Biochemist: The target is a SPOR domain-containing protein from Streptomyces.

Target sequence: MSTLTAQMSSDGGPWRLYVVLYGESEWPTARFASGPVPTGADRREALAALGYEVVPGAEWAWIEDSQKPDDDSTPVVLIAAVDVREQEEVTA

Starting nanobody, numbered sequentially rather than by an antibody scheme: EVQLVESGGGLVQPGGSLRLSCAASGFTSIYGYSSWVRQAPGKGLEWIGRIDPLGDTYYNPSLKSLVTISRDNSKNTLYLQMNSLRAEDTATYYCATRELIASTGTLNYYWGQGTTVTVSS

Folding the sequences together gives this model.
């Protein structure tokens, strides 16, 4: 299975989690309610609902940024990413 | 590697309009957080706005009525539409993007070389 990147981001609003698909105009996306950072379990559940799973052994990487580049007096932007892969089709 | 190339600059008369392009090569750059910034001669960088991975835009309030940022994922290209141009809009315009590499936790910044816009009678 090919490895893809999922990202999760917020700039003060609700968190959004999405799988980056190069060349596509729409990406698999989950939106969370306003509130705390989605837990690891929340993220796995959302990814599974989109048809993806975290690559075994992969860890979420986090970066903090500013709304204006290089101006730390502006609102914080939080971005996280993890390697994912499409789930294998499973027949019950 | 991601590389960013701006184009569309040139000489334009006051009141005119111009659309700048930022073509990305590679697999990531314009799909994440991408920004336009500008630098007038002898001045510091001025942030114009950004577009996030889902296409939502955020603008410098002082420029919001004059600019529109858009993206065409099929062409891997970011755009800046500028209207009602004035002499003070003379500047070099840059696109910039970020890439968070999940496996290493590395944040890469990519900047284009810039395209120059001159607004003059």
């Amino acid at each position: 299975m090919s490895t893809l990147t999922a990202q999760m981001s917020s700039d003060g609003g609700p968190w959004r989690l999405y799988v980056v698909l190069y060349g596509e105009s729409e990406w698999p996306t989950a939106r969370f309610a306003s509130g705390p950072v989605p837990t690891g379990a929340d993220r796995r559940e959302a990814l599974a609902a989109l048809g993806y799973e975290v690559v075994p052994g992969a860890e979420w990487a986090w970066i903090e940024d500013s709304q204006k580049p290089d101006d730390d007096s502006t609102p914080v932007v939080l971005i996280a990413a993890v390697d994912v892969r499409e789930q294998e089709e499973v027949t019950a | 590697e991601v590389q960013l190339v701006e184009s569309g600059g040139g000489l334009v008369q006051p009141g005119g309009s111009l659309r700048l392009s930022c073509a990305a090569s590679g697999f990531t750059s314009i799909y994440g957080y991408s920004s336009w910034v500008r630098q007038a001669p002898g001045k510091g960088l001025e942030w114009i706005g950004r577009i996030d991975p889902l296409g939502d835009t955020y603008y410098n309030p002082s420029l919001k009525s004059l600019v529109t940022i858009s993206r065409d994922n099929s062409k891997n290209t970011l755009y800046l539409q500028m209207n009602s141009l004035r002499a003070e809009d003379t500047a070099t315009y840059y696109c910039a993007t970020r890439e968070l590499i999940a496996s290493t936790g590395t944040l890469n910044y990519y900047w284009g070389q810039g395209t120059t816009v001159t607004v003059s009678s």

Structural biologist: All structures and binding effects here are computed predictions, so experiments might show something different.

Biochemist: Tell me what T28→N, in the binder's CDR1, does to affinity for the target.

Structural biologist: Leaves it about unchanged, as predicted. Threonine only grazes target Y22, whereas asparagine rests against it, apparently to little benefit. The starting design remains the incumbent.

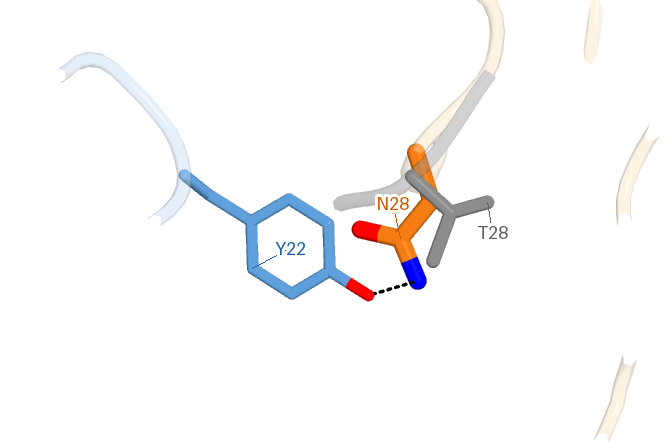
T28→N beside target Y22, with the old side chain gray, the new one orange and target residues blue. Only one of the repeated predictions is pictured each time, with dashes for its possible hydrogen bonds; the discussion ignores those that don't recur across predictions.

Biochemist: Describe the change in predicted affinity resulting from T28→V.

Structural biologist: Predicted affinity holds steady. Valine has no lasting target contact, and binder F27 stops leaning on target Y22. Position 28 seems to contribute little, and threonine stays.

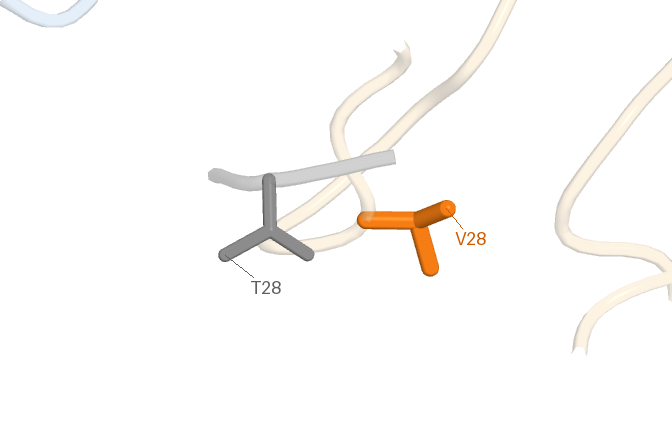
T28→V, with the old binder laid onto the new pose and no target residue close enough to draw.

Biochemist: Does the CDR2 variant R50→K bind more tightly than the incumbent?

Structural biologist: No, about as tightly in the model. Lysine preserves the positive charge and the salt bridge to target D11, but gives up arginine's packing and backbone hydrogen bond with target Q67. Those look dispensable, though arginine stays.

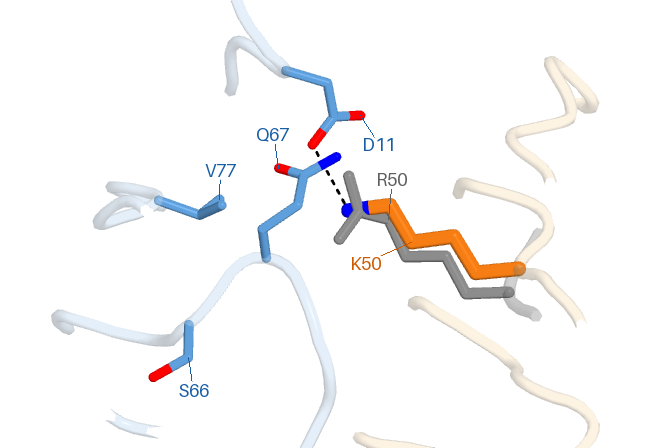
R50→K with target D11, S66, Q67 and V77.

Biochemist: How does L54→H, also in CDR2, alter the way the binder recognises the target?

Structural biologist: Predicted recognition worsens, so leucine stays. It lies against target R16, Y18 and T29, a surface that may suit a hydrophobic side chain better. The histidine variant cannot be placed reliably, so that explanation is tentative.

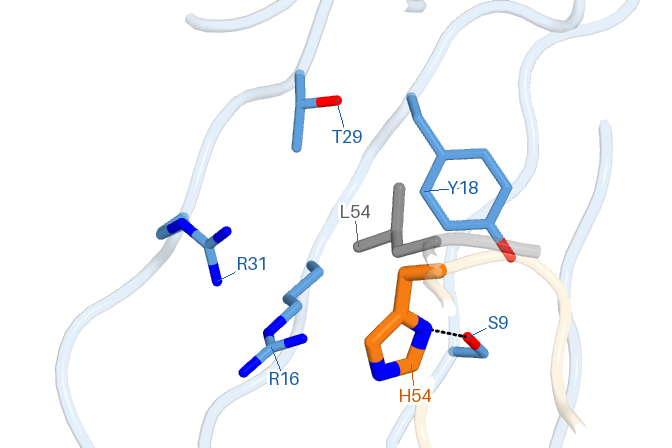
L54→H with target R16, Y18 and T29.

Biochemist: Say whether R50→A + Y58→T, both in CDR2, raises binding.

Structural biologist: It doesn't; predicted binding is flat, and neither is kept. Alanine loses arginine's links to target D11 and Q67, and threonine loses tyrosine's hydrogen bond to D11. Binder R98 gains hydrogen bonds to the target backbone at S66 and Q67, which may compensate.

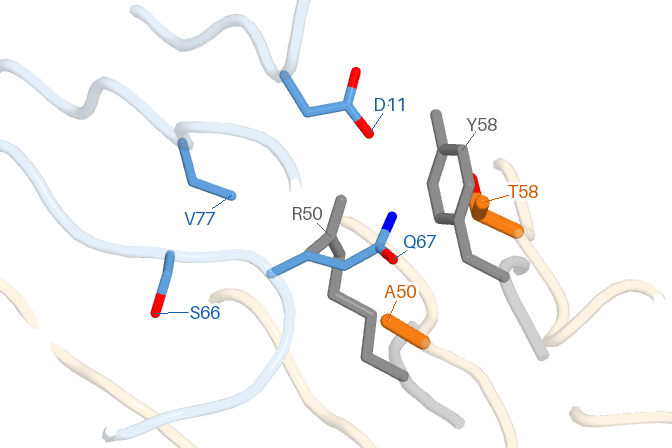
R50→A + Y58→T with target D11, S66, Q67 and V77.

Biochemist: Suppose the binder carries F27→Y + L107→F. Gain, loss, or no real change in binding?

Structural biologist: No real change is predicted, so the incumbent stands. In CDR1, tyrosine still meets target Y22, but the backbone hydrogen bond goes. In CDR3, phenylalanine retains leucine's contact with target I63 and also reaches I79.

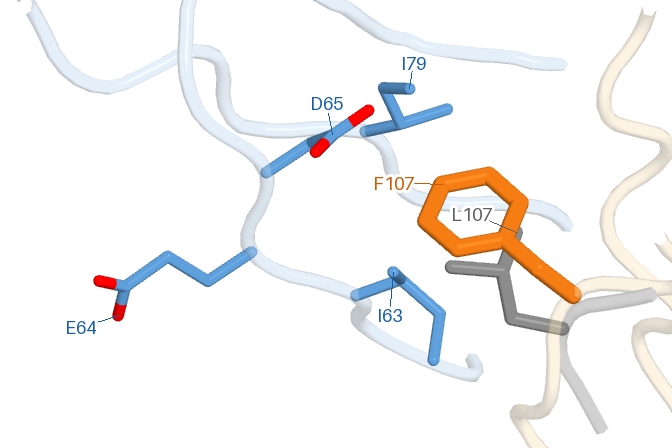
L107→F with target I63, E64, D65 and I79.

Biochemist: Tell me what Y33→F in CDR1 does to affinity.

Structural biologist: Leaves it much the same in the model. Removing the hydroxyl removes the hydrogen bond to target S9, while the ring still sits against target S9 and I79. That bond seems to add little here, and the substitution is set aside.

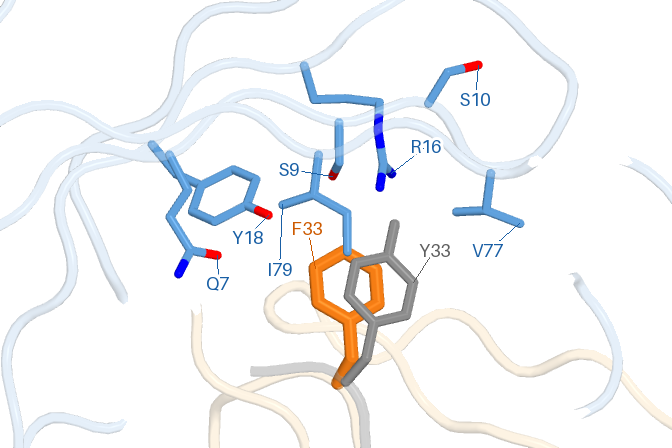
Y33→F with target S9, V77 and I79.

Biochemist: Describe the change in predicted affinity from R98→T in CDR3.

Structural biologist: Predicted affinity holds steady. The short, neutral threonine loses arginine's salt bridge and packing with target D65. The contacts don't explain why that costs so little. Arginine remains.

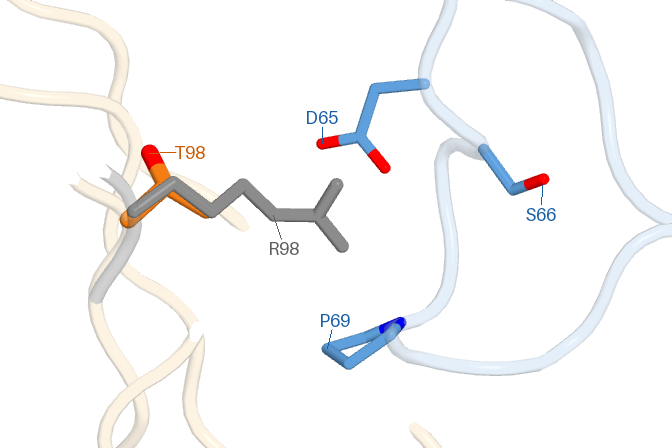
R98→T with target D65, S66 and P69.

Biochemist: Does the CDR3 variant Y109→K bind more tightly than the incumbent?

Structural biologist: Yes, far more tightly by prediction, and it becomes the incumbent. Tyrosine only brushes target D65; lysine brushes both D65 and D70, while binder S35 gains contact with target P69. A positive charge near those acidic residues plausibly helps, though such light contacts don't explain the size of the gain.

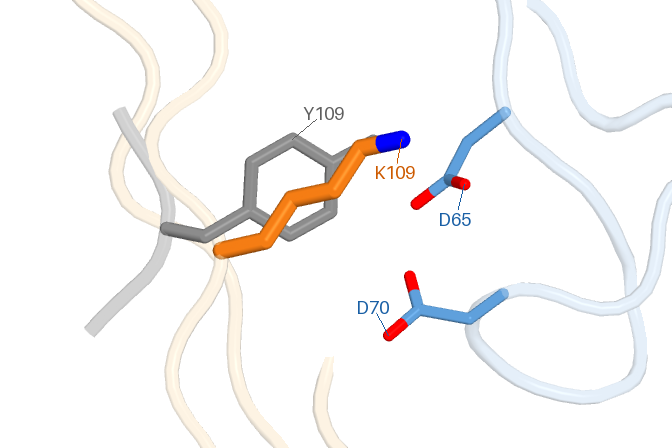
Y109→K with target D65 and D70.

Biochemist: How does R98→Y alter recognition of the target?

Structural biologist: Predicted recognition worsens sharply, so arginine stays. In this incumbent it forms salt bridges with target D65 and D70 and touches P69. Tyrosine touches and hydrogen-bonds to D65 but has no charge. Since threonine is tolerated in the starting design, arginine may matter more once it also reaches D70, or the ring may fit poorly.

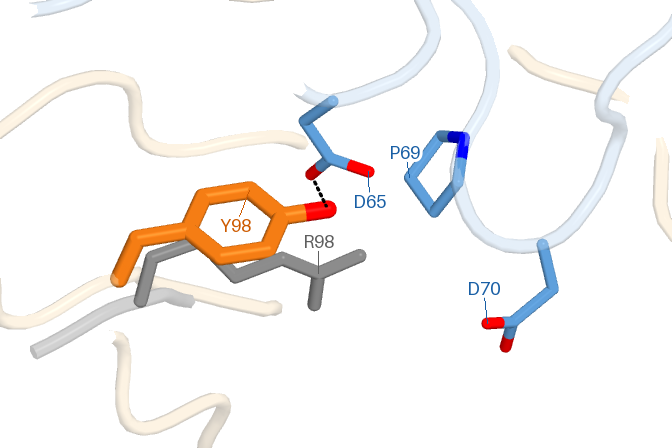
R98→Y with target D65, P69 and D70.

Biochemist: Say whether F27→P raises binding.

Structural biologist: It doesn't; computed binding is flat. In this background neither phenylalanine nor proline keeps a stable hold on the target, which probably explains the indifference. Phenylalanine stays.

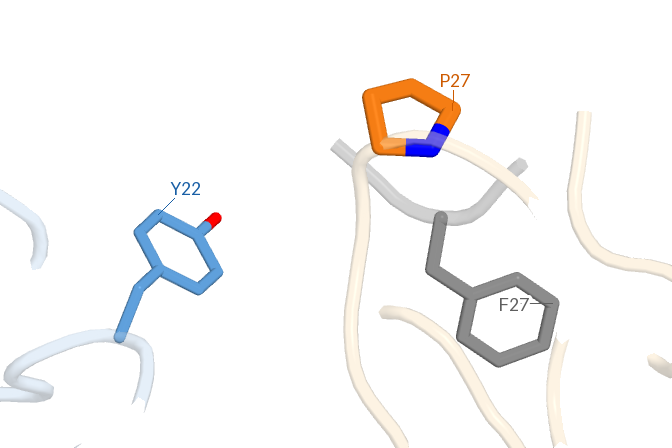
F27→P with target Y22.

Biochemist: Say I30→G goes into CDR1. Gain, loss, or no real change?

Structural biologist: A predicted gain, and glycine is carried forward. Isoleucine has no persistent contact, while glycine skims target T5, Q7, V20 and Y22. Backbone hydrogen bonds appear between binder S29 and target Y22, and between binder Y31 and target Q7. Glycine's small size and flexibility may let the loop settle against the target.

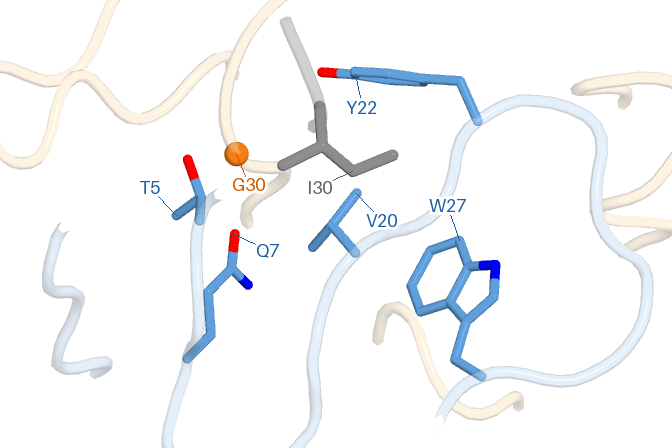
I30→G with target T5, Q7, V20 and Y22.

Biochemist: Tell me what G105→R in CDR3 does to affinity.

Structural biologist: Lowers it greatly in the model, so glycine stays. Glycine lightly touches target A61 and I63; arginine presses on A61 and forms a salt bridge with target E59. However, binder S29, Y33 and R50 lose hydrogen bonds to the target. The added bulk may shift the binder at a cost the salt bridge cannot repay.

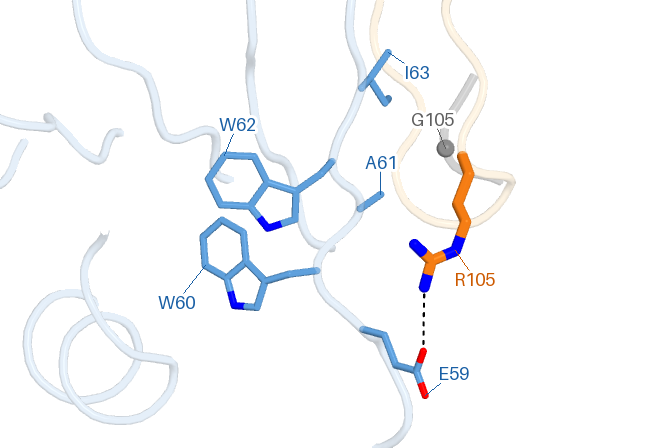
G105→R with target E59, A61 and I63.

Biochemist: Describe the change in predicted affinity from G32→W in CDR1.

Structural biologist: Predicted affinity falls, and the incumbent stands. Glycine just reaches target I79, whereas tryptophan spreads over D65, V77, L78 and I79. Binder Y33 trades its contacts with target S10 and V77 for a hydrogen bond to D65, suggesting that the large ring displaces its neighbour.

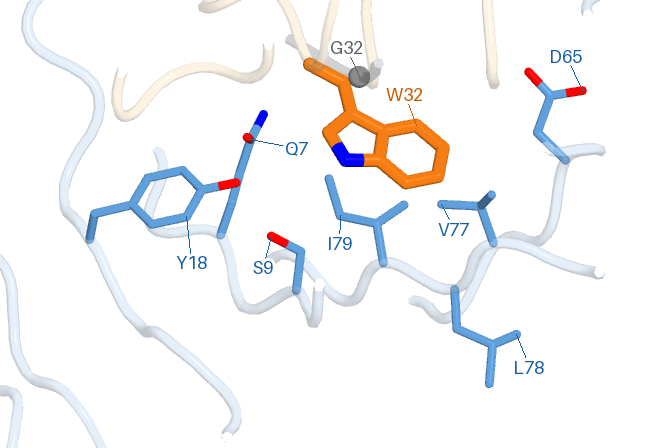
G32→W with target D65, V77, L78 and I79.

Biochemist: Does the CDR1 variant Y31→M + S35→R bind more tightly than the incumbent?

Structural biologist: No, far less tightly by prediction, and neither is kept. Methionine loses tyrosine's contact with target Y22 and its backbone hydrogen bond to target Q7. Arginine keeps serine's contact with target P69 and adds a salt bridge to D65, but binder D52 ends up near the likewise negative target D11. Either substitution could be responsible.

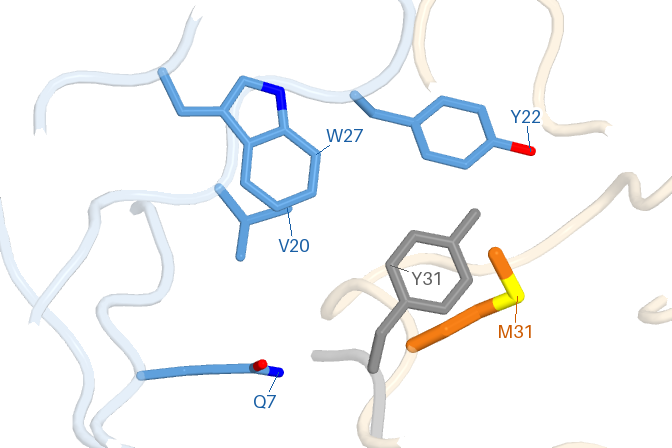
Y31→M with target Q7, V20, Y22 and W27.

Biochemist: How does Y33→F + K109→Y alter recognition?

Structural biologist: Modelled recognition worsens, so both are dropped. Phenylalanine lies against target S9 and I79 in place of V77, without tyrosine's hydrogen bond to the S10 backbone. Binder K109 has a salt bridge to target D70 in this incumbent, and tyrosine there makes no lasting contact. The earlier single substitutions point toward the lost lysine, though their background differs.

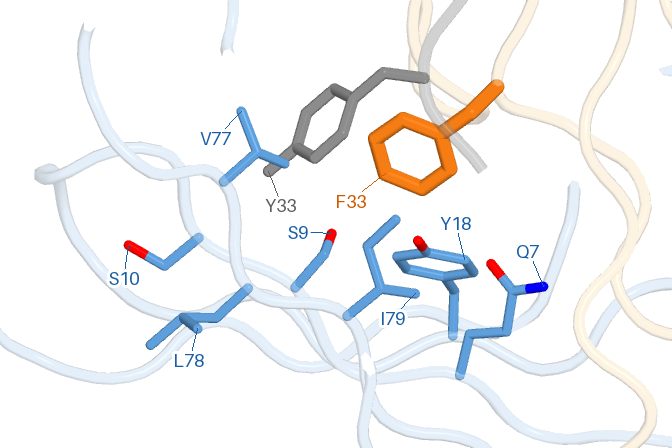
Y33→F with target S9, S10, V77 and I79.

Biochemist: Say whether Y31→I + A102→P raises binding.

Structural biologist: It does in the prediction, and both join the incumbent. In CDR1, isoleucine keeps the backbone hydrogen bond to target Q7 and contact with Y22, and adds V20. In CDR3, proline extends alanine's contact with target A81 and V82 to D83. Binder G30 also gains a backbone hydrogen bond to target T5. Better hydrophobic fit or a stiffer loop could help, but neither substitution is isolated.

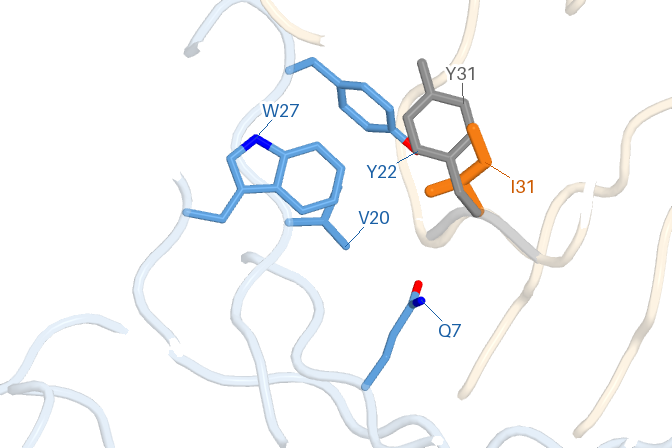
Y31→I with target Q7, V20, Y22 and W27.

Biochemist: Suppose CDR3 carries L107→R + K109→Y. Gain, loss, or no real change?

Structural biologist: A large predicted loss, so the incumbent stays. Leucine touches target I63 and D65; arginine keeps I63 and hydrogen-bonds to the E64 backbone. Tyrosine rests on target P69 but forfeits lysine's salt bridge to D70. That fits a preference for lysine at 109, although arginine may share the blame.

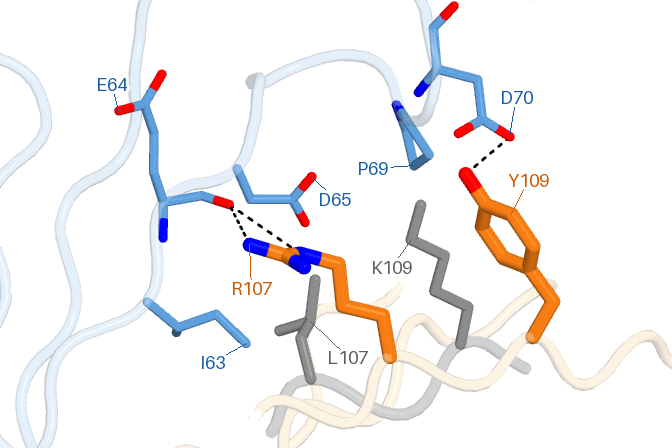
L107→R + K109→Y with target I63, E64, D65, P69 and D70.

Biochemist: Tell me what P53→F in CDR2 does to affinity.

Structural biologist: Lowers it, according to the model. Proline nestles against target Y18 and W27, while phenylalanine retains only W27, and binder I31 loses target V20. The compact ring probably fits this aromatic surface better, and proline stays.

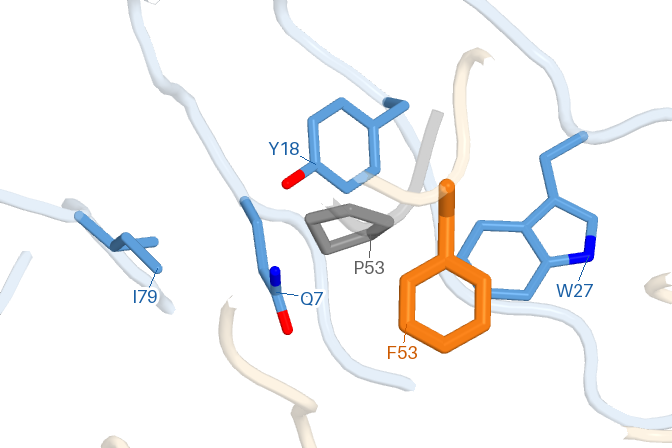
P53→F with target Q7, Y18, W27 and I79.

Biochemist: Which design is best overall?

Structural biologist: The one carrying I30→G + Y31→I + A102→P + Y109→K. Its predicted binding is far better than the starting design's, and its interface is modelled with confidence.

Final sequence: EVQLVESGGGLVQPGGSLRLSCAASGFTSGIGYSSWVRQAPGKGLEWIGRIDPLGDTYYNPSLKSLVTISRDNSKNTLYLQMNSLRAEDTATYYCATRELIPSTGTLNKYWGQGTTVTVSS

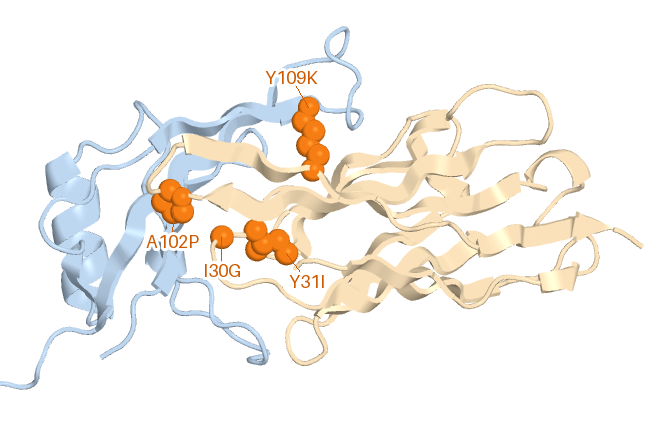
The whole final complex, with the target pale blue, the binder pale orange and side chains that differ from the start as orange spheres.

Biochemist: What does this target want from a binder?

Structural biologist: The predictions favor positive side chains at binder 98 and 109, facing target D65 and D70, with lysine at 109 the clearest single gain. In CDR1 they favor glycine at 30, with the loop's backbone hydrogen-bonding to target T5, Q7 and Y22. Binder I31 and P102 are favored as a pair, the first against target V20 and Y22, the second along A81 to D83.

In CDR2 they favor compact P53 against target Y18 and W27, and hydrophobic L54 against target R16 and Y18. Binder D52 and D56 pair with target R16, and binder L100 and L107 cover target I63, though no variant isolates their contributions.

Binder 27, 28, 33 and 50 tolerate the single substitutions tried without improving. The predictions argue against bulky replacements at 32, 53 and 105, histidine at 54, tyrosine at 98 or 109, and Y31→M + S35→R together. Even a new salt bridge can accompany weaker predicted binding when existing contacts are lost.